Mutating a minibinder against a Rap1a immunity protein domain

The target is a Rap1a immunity protein domain-containing protein from unclassified Hydrogenophilales.

Target sequence: MNIIKKTIAAIVIAAASMPTQAEFVTGNQLANDLRERAKYETGNGGLTYGAISSSGFISGVADFANDGKHVCFPEATTSGQVNAVVTKYVLDNPQDWNESAVDLVYMAIREAFPCKKKGAK

Starting binder: SQLERLIRRVRRALAASNAIIAEIAQEAEESGDPKVIRLAETMISILILLQIKRLVALAEAIAGPGTLEERIERLERKKREREGQ

Modelled complex:
């Protein structure tokens, strides 16, 4: 019973919240969201949809990027650290904001957390 | 295959989030306290949004032009050219 309610709620929210216009987020939109998050972190703004959505998006990229081949997260890596790495990369590279947000986030993670040992577990 | 590993990683992350959501909901229902229930609803909404954004990232990684690796190799080349000049 409760499992069915939770599943239905998740499906409804997922379906209702999917972007329809320009389904692919660009670096421009990601940069806007990351600036909103920065305002929240410094006490200059509230917790916005952009701040939350950028955190989820970065977590999603990190989930599939962690392949032990190109990206290797050290044991103590936190989501906050990954967010900070991605934020710095994106905001430091405005010349790339026309690129896909997924590609920029993956580039940031791959550059910051490369695998140093080939064939690492 | 790499696609199978990618799907498995995303599935594991979603399953972990669902387990946390289930625990939060169960504790709130058992408390019977309206303030605890309202807080739980807020926390669950945030967690669901995070899950939705994880799925969006996966969809964009898969659906973009060419493969993700091809797109990344292009961006790496662009970066090397900027640094070499």

All structures and changes in binding here come from computation, not measurement.

Q: Binder Leu75, in helix 3, rests against target Glu99, Asp103 and Met107. Does p.Leu75Arg push predicted affinity up or down?

A: Down. No reliable pose emerges, but a charged side chain may be a poor replacement for leucine beside the target's nonpolar Met107.

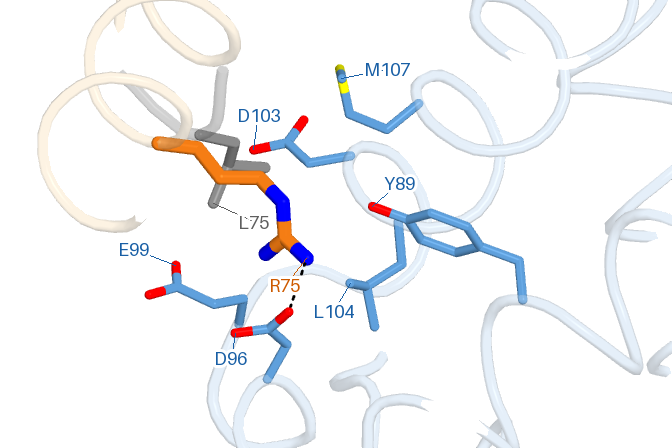
Binder p.Leu75Arg, old side chain gray and new orange, with target residues including Glu99, Asp103 and Met107 in blue. Dashes in these pictures mark polar contacts in a single prediction; some don't hold up in repeat predictions, and the text doesn't count them.

Q: Binder Glu60, in helix 2, touches target Phe24, Val25 and Val102 and hydrogen-bonds to the Val25 backbone. Does p.Glu60Pro/p.Leu75Arg make the modelled binder stickier?

A: No, far less sticky, and its placement is uncertain. Proline probably compounds the arginine's cost by disturbing helix 2.

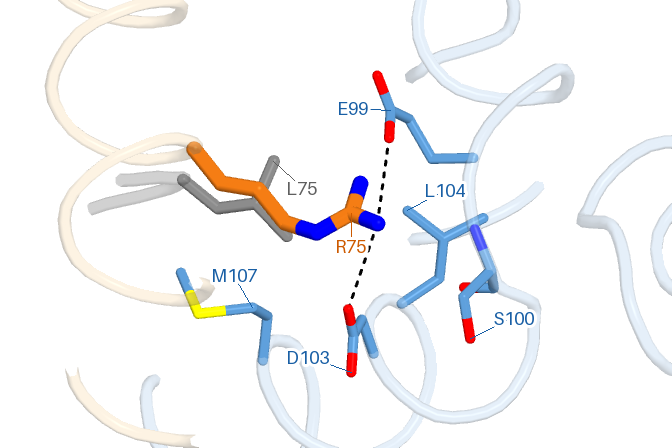
The p.Leu75Arg site with target Glu99, Asp103 and Met107.

Q: In binder helix 2, Ser45 has no stable partner, Leu49 touches target Tyr49 and Ile52, and Lys53 hydrogen-bonds to target Tyr49 and meets Ser53 and Gly56. Is p.Ser45Ala/p.Leu49Ile/p.Lys53Gln predicted to harm binding?

A: No, it is predicted to help, and becomes the best design so far. Binder Ile49 adds target Ser53, and binder Gln53 trades the hydrogen bond for contact with target Phe57, though some contacts with target Phe24 and Val25 disappear. Helix 2 may fit better, but no single mutation can be credited.

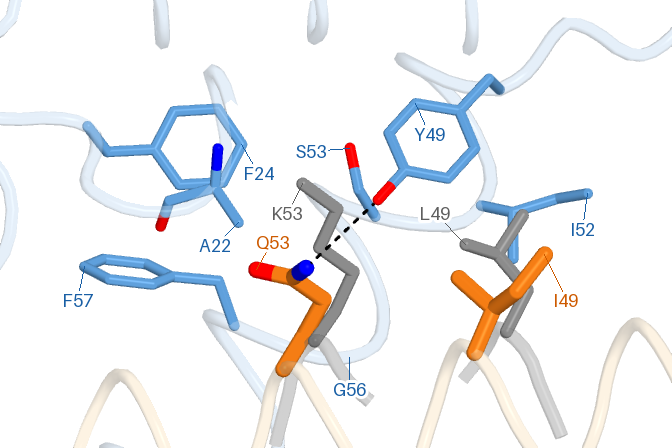
The p.Leu49Ile/p.Lys53Gln sites with target Tyr49, Ile52, Ser53 and Phe57.

Q: Binder Glu60 now only grazes target Phe24 and Val102, while Arg71, in helix 3, forms a salt bridge with target Asp103. Which way does p.Glu60Ser/p.Arg71Lys move computed affinity?

A: Sharply down, leaving no dependable pose. Lysine keeps the charge but may lack the reach for that bridge, and serine may weaken helix 2.

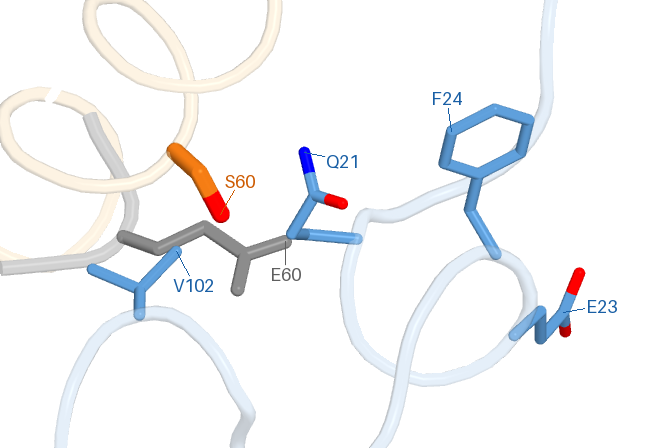
The p.Glu60Ser site with target Phe24 and Val102.

Q: In binder helix 1, Leu6 touches target Phe64 and Ala25 brushes target Ile4; in helix 2, Ala57 lies against target Phe57 and Gly60. Is p.Leu6Tyr/p.Ala25Tyr/p.Ala57Leu expected to make the binder stickier?

A: No, much less sticky, with no trustworthy pose. All three mutations add bulk, and crowding is plausible where alanine sat against the target's glycine.

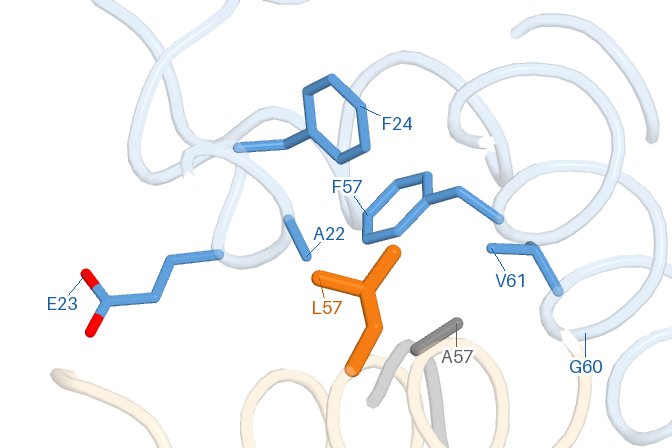
The p.Ala57Leu site, overlaid on the earlier pose, with target Phe57, Gly60 and Val61.

Q: Binder Ile46, in helix 2, touches target Ile52, and Arg74, in helix 3, pairs with target Glu99. Is p.Ile46Val/p.Ala57Leu/p.Arg74Gln likely to harm modelled binding?

A: Yes, severely, and the pose is unresolved. Two large losses now share leucine at binder position 57, which suggests crowding, although shortening Ile46 or removing Arg74's charge could also matter.

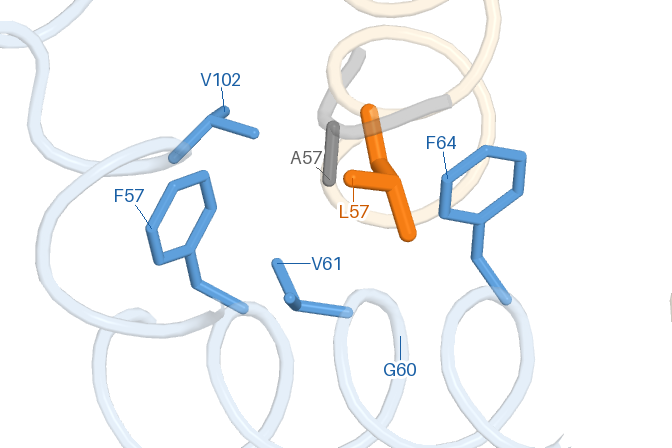
The p.Ala57Leu site with target Phe57, Gly60 and Phe64.

Q: Would you expect p.Leu75Gly, which removes the binder side chain lying against target Glu99, Asp103 and Met107, to raise or lower affinity?

A: Predicted affinity falls steeply, and the binder cannot be placed reliably. Glycine probably leaves a gap and loosens helix 3. Like arginine, it fails to supply leucine's nonpolar shape.

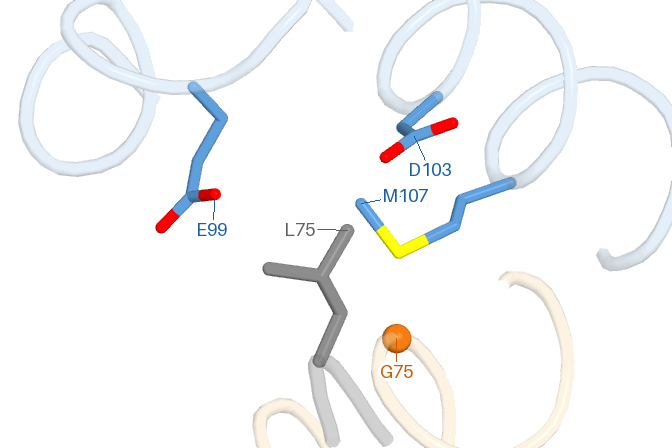
The p.Leu75Gly site with target Glu99, Asp103 and Met107.

Q: Binder Glu60 still only skims target Phe24 and Val102. Does p.Glu60Phe give a stickier binder in the prediction?

A: No, a less sticky one. The ring reaches target Phe24, Val25, Phe57 and Val102, so the contacts do not explain the loss.

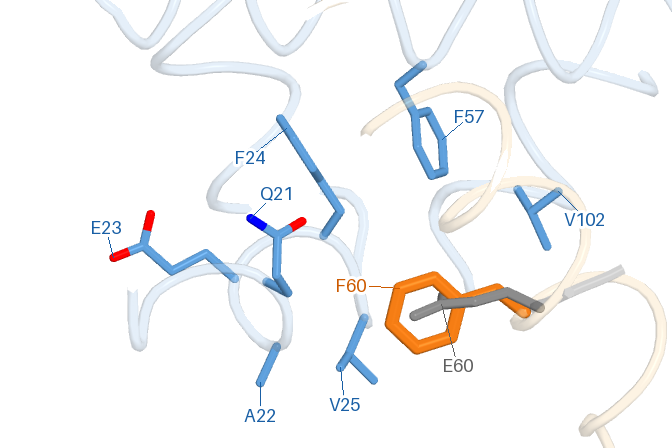
The p.Glu60Phe site with target Phe24, Val25, Phe57 and Val102.

Q: In binder helix 3, Ile72 touches target Asp103, Tyr106, Met107 and Arg110, a turn away from Leu75. Is p.Ile72Met/p.Leu75Ile expected to hurt binding?

A: Yes, it is predicted to hurt. Binder Met72 loses target Arg110, and binder Ile75 loses target Glu99. Both remain hydrophobic, so shape seems to matter as well.

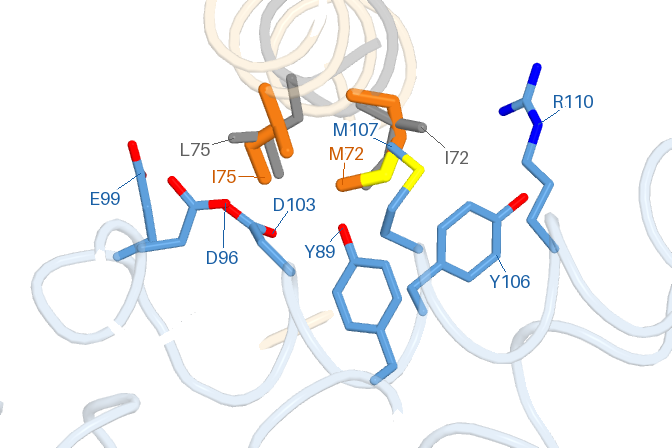
The p.Ile72Met/p.Leu75Ile sites with target Glu99, Asp103, Tyr106, Met107 and Arg110.

Q: Binder Leu68, in helix 3, sits against target Phe64 and Tyr106. Does p.Leu68Tyr send predicted affinity up or down?

A: Down, with no convincing pose. A larger, rigid ring may not fit beside the target's two aromatic side chains.

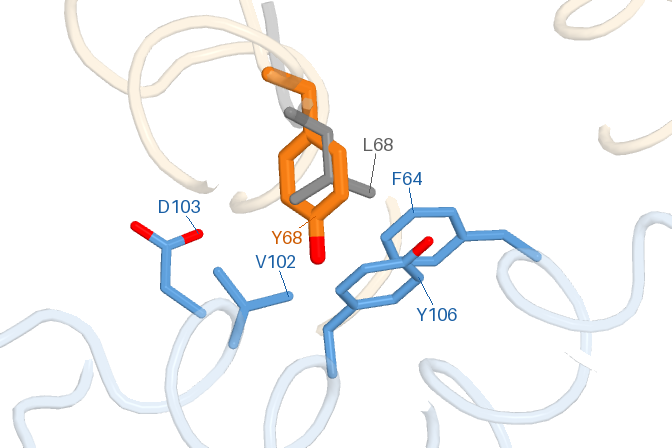
The p.Leu68Tyr site with target Phe64 and Tyr106.

Q: Binder Leu50, in helix 2, contacts target Ile52, Ser55 and Gly56. Does p.Leu50Lys make the modelled binder stickier?

A: Yes, stickier, and this variant becomes the best design so far. The lysine keeps target Ile52 and Gly56 but loses Ser55. Contacts alone do not explain the gain; perhaps its carbon chain packs while its charged tip stays in water.

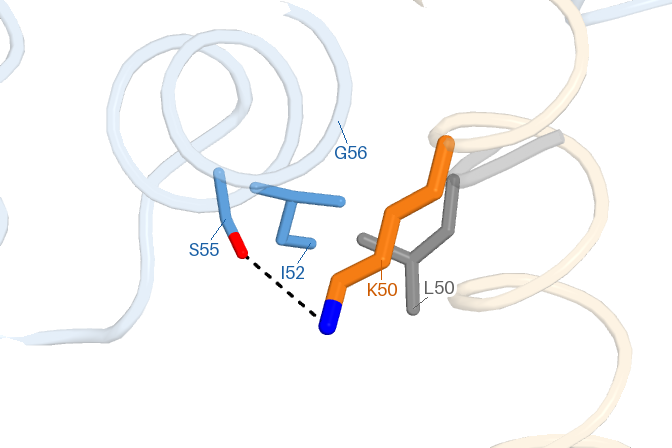
The p.Leu50Lys site with target Ile52, Ser55 and Gly56.

Q: Binder Leu6 touches target Phe64, while Arg54, in helix 2, lies on target Ser59 and Gly60 and forms a salt bridge with Asp63. Is p.Leu6Ala/p.Arg54Lys likely to harm computed binding?

A: No, the predicted benefit is large, and both mutations are kept. Binder Lys54 retains those contacts and adds a hydrogen bond to target Ser59. Binder Ala6 hardly reaches target Phe64, and binder Arg9 gains packing against target Asn66. Smaller side chains may let both helices settle better, though neither mutation is tested alone.

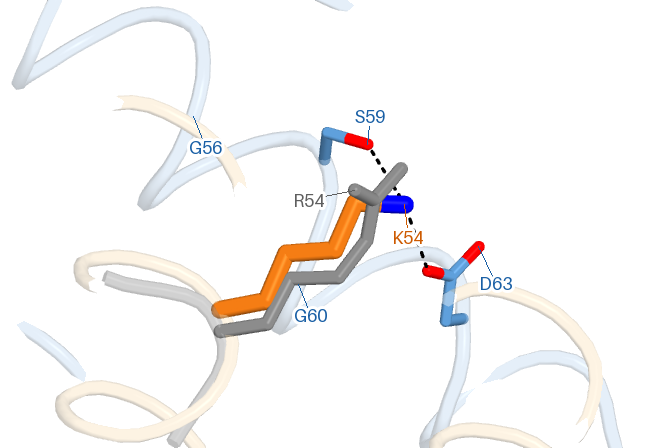
The p.Arg54Lys site with target Ser59, Gly60 and Asp63.

Q: Binder Gln51, in helix 2, makes no lasting target contact. In your view, does p.Gln51Leu raise or lower predicted affinity?

A: It lowers it. Leucine finds no steady partner either, but binder Arg9 loses its contacts with target Asn66 and Asp67, suggesting an indirect effect on helix 1.

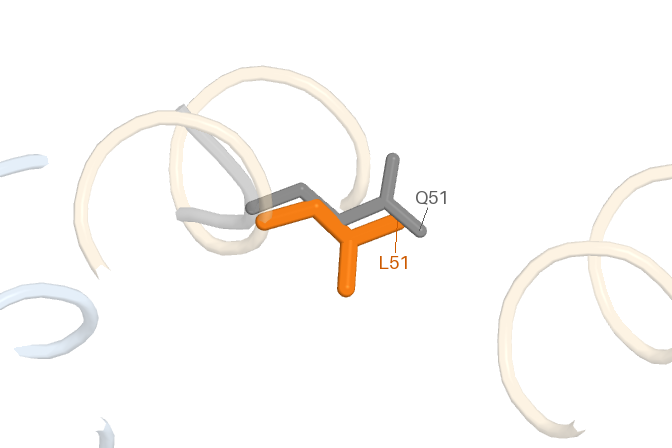
The p.Gln51Leu site, with no target residue near enough to draw.

Q: Binder Ile37, in helix 2, touches target Ile4; Lys79, in helix 3, touches target Met107 and pairs with Glu111. Is the binder predicted to be stickier with p.Ile37Tyr/p.Lys79Tyr?

A: No, less sticky. Binder Tyr37 keeps target Ile4, and binder Tyr79 meets target Met107, Arg110 and Glu111 without a salt bridge. Losing that charge pair is a plausible cause, though other contacts shift too.

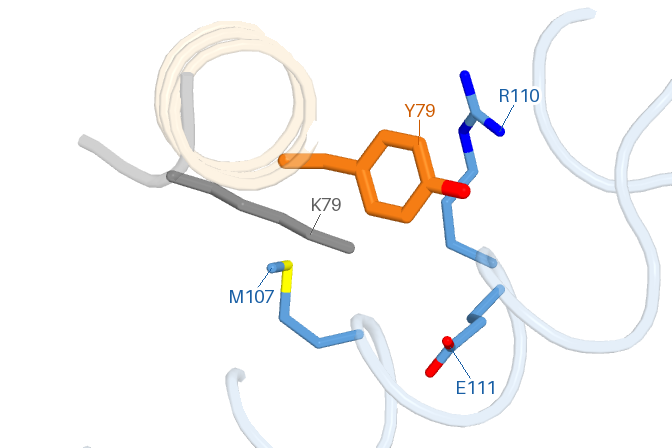
The p.Lys79Tyr site, old binder overlaid on the new pose, with target Met107, Arg110 and Glu111.

Q: Binder Arg9, in helix 1, hydrogen-bonds to the backbone of target Asp63, Phe64 and Asn66 and touches Asp67. Binder Ile72 now meets target Asp103, Tyr106 and Arg110. Is p.Arg9Thr/p.Ile72Val expected to harm binding?

A: Yes, harm is predicted. Binder Thr9 touches only target Asp63, and binder Val72 exchanges target Arg110 for Met107. The missing hydrogen bonds are a likely cause.

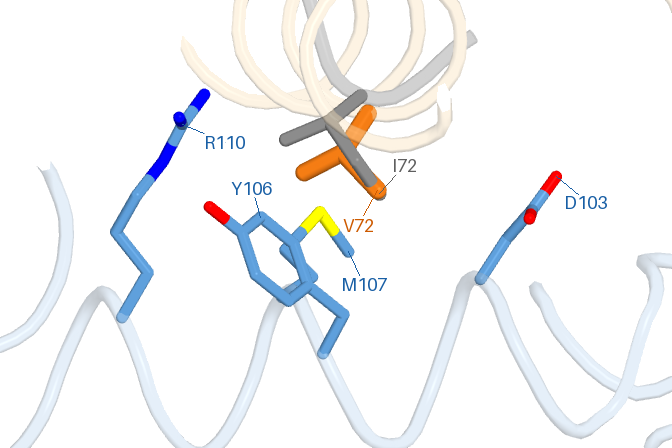
The p.Ile72Val site with target Asp103, Tyr106, Met107 and Arg110.

Q: Does p.Arg9Thr alone, replacing that same backbone-binding arginine, push computed affinity up or down?

A: Far down. Threonine again touches only target Asp63, and is presumably too short to replace arginine's hydrogen bonds. The previous variant's smaller loss suggests that p.Ile72Val partly cushions this mutation.

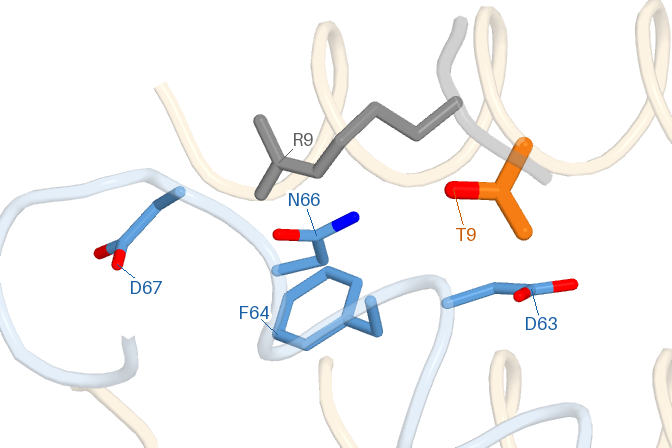
The p.Arg9Thr site with target Asp63, Phe64, Asn66 and Asp67.

The best design overall carries p.Leu6Ala/p.Ser45Ala/p.Leu49Ile/p.Leu50Lys/p.Lys53Gln/p.Arg54Lys. It has a confidently modelled interface and is predicted to bind far better than the starting binder.

Final sequence: SQLERAIRRVRRALAASNAIIAEIAQEAEESGDPKVIRLAETMIAILIIKQIQKLVALAEAIAGPGTLEERIERLERKKREREGQ

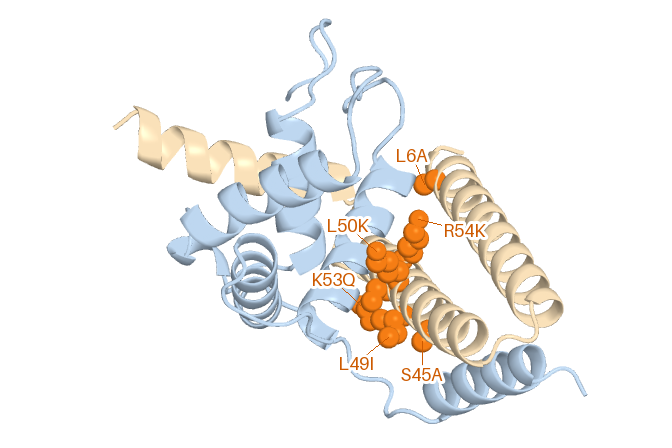
The final complex, target pale blue and binder pale orange, with mutated side chains as orange spheres.

In binder helix 1, the predictions favor Arg9, whose long side chain donates hydrogen bonds to the target backbone around Phe64. Along helix 2 they favor Lys50 and retaining polar Gln51. Ile49, Gln53, Lys54 and a small Ala57 line the target helix bearing Gly56 and Gly60, although support for these, as for binder Ala6 and Ala45, comes only from combined mutations.

In helix 3 they favor aliphatic Leu68, Ile72 and Leu75 against the target's Tyr106 and Met107 region, bordered by positive side chains at binder positions 71, 74, 78 and 79 that pair with the target's acidic residues. They disfavor threonine at binder position 9, aromatic rings at 60 or 68, arginine or glycine at 75, and probably proline in helix 2, added bulk at 57 and the loss of those salt bridges.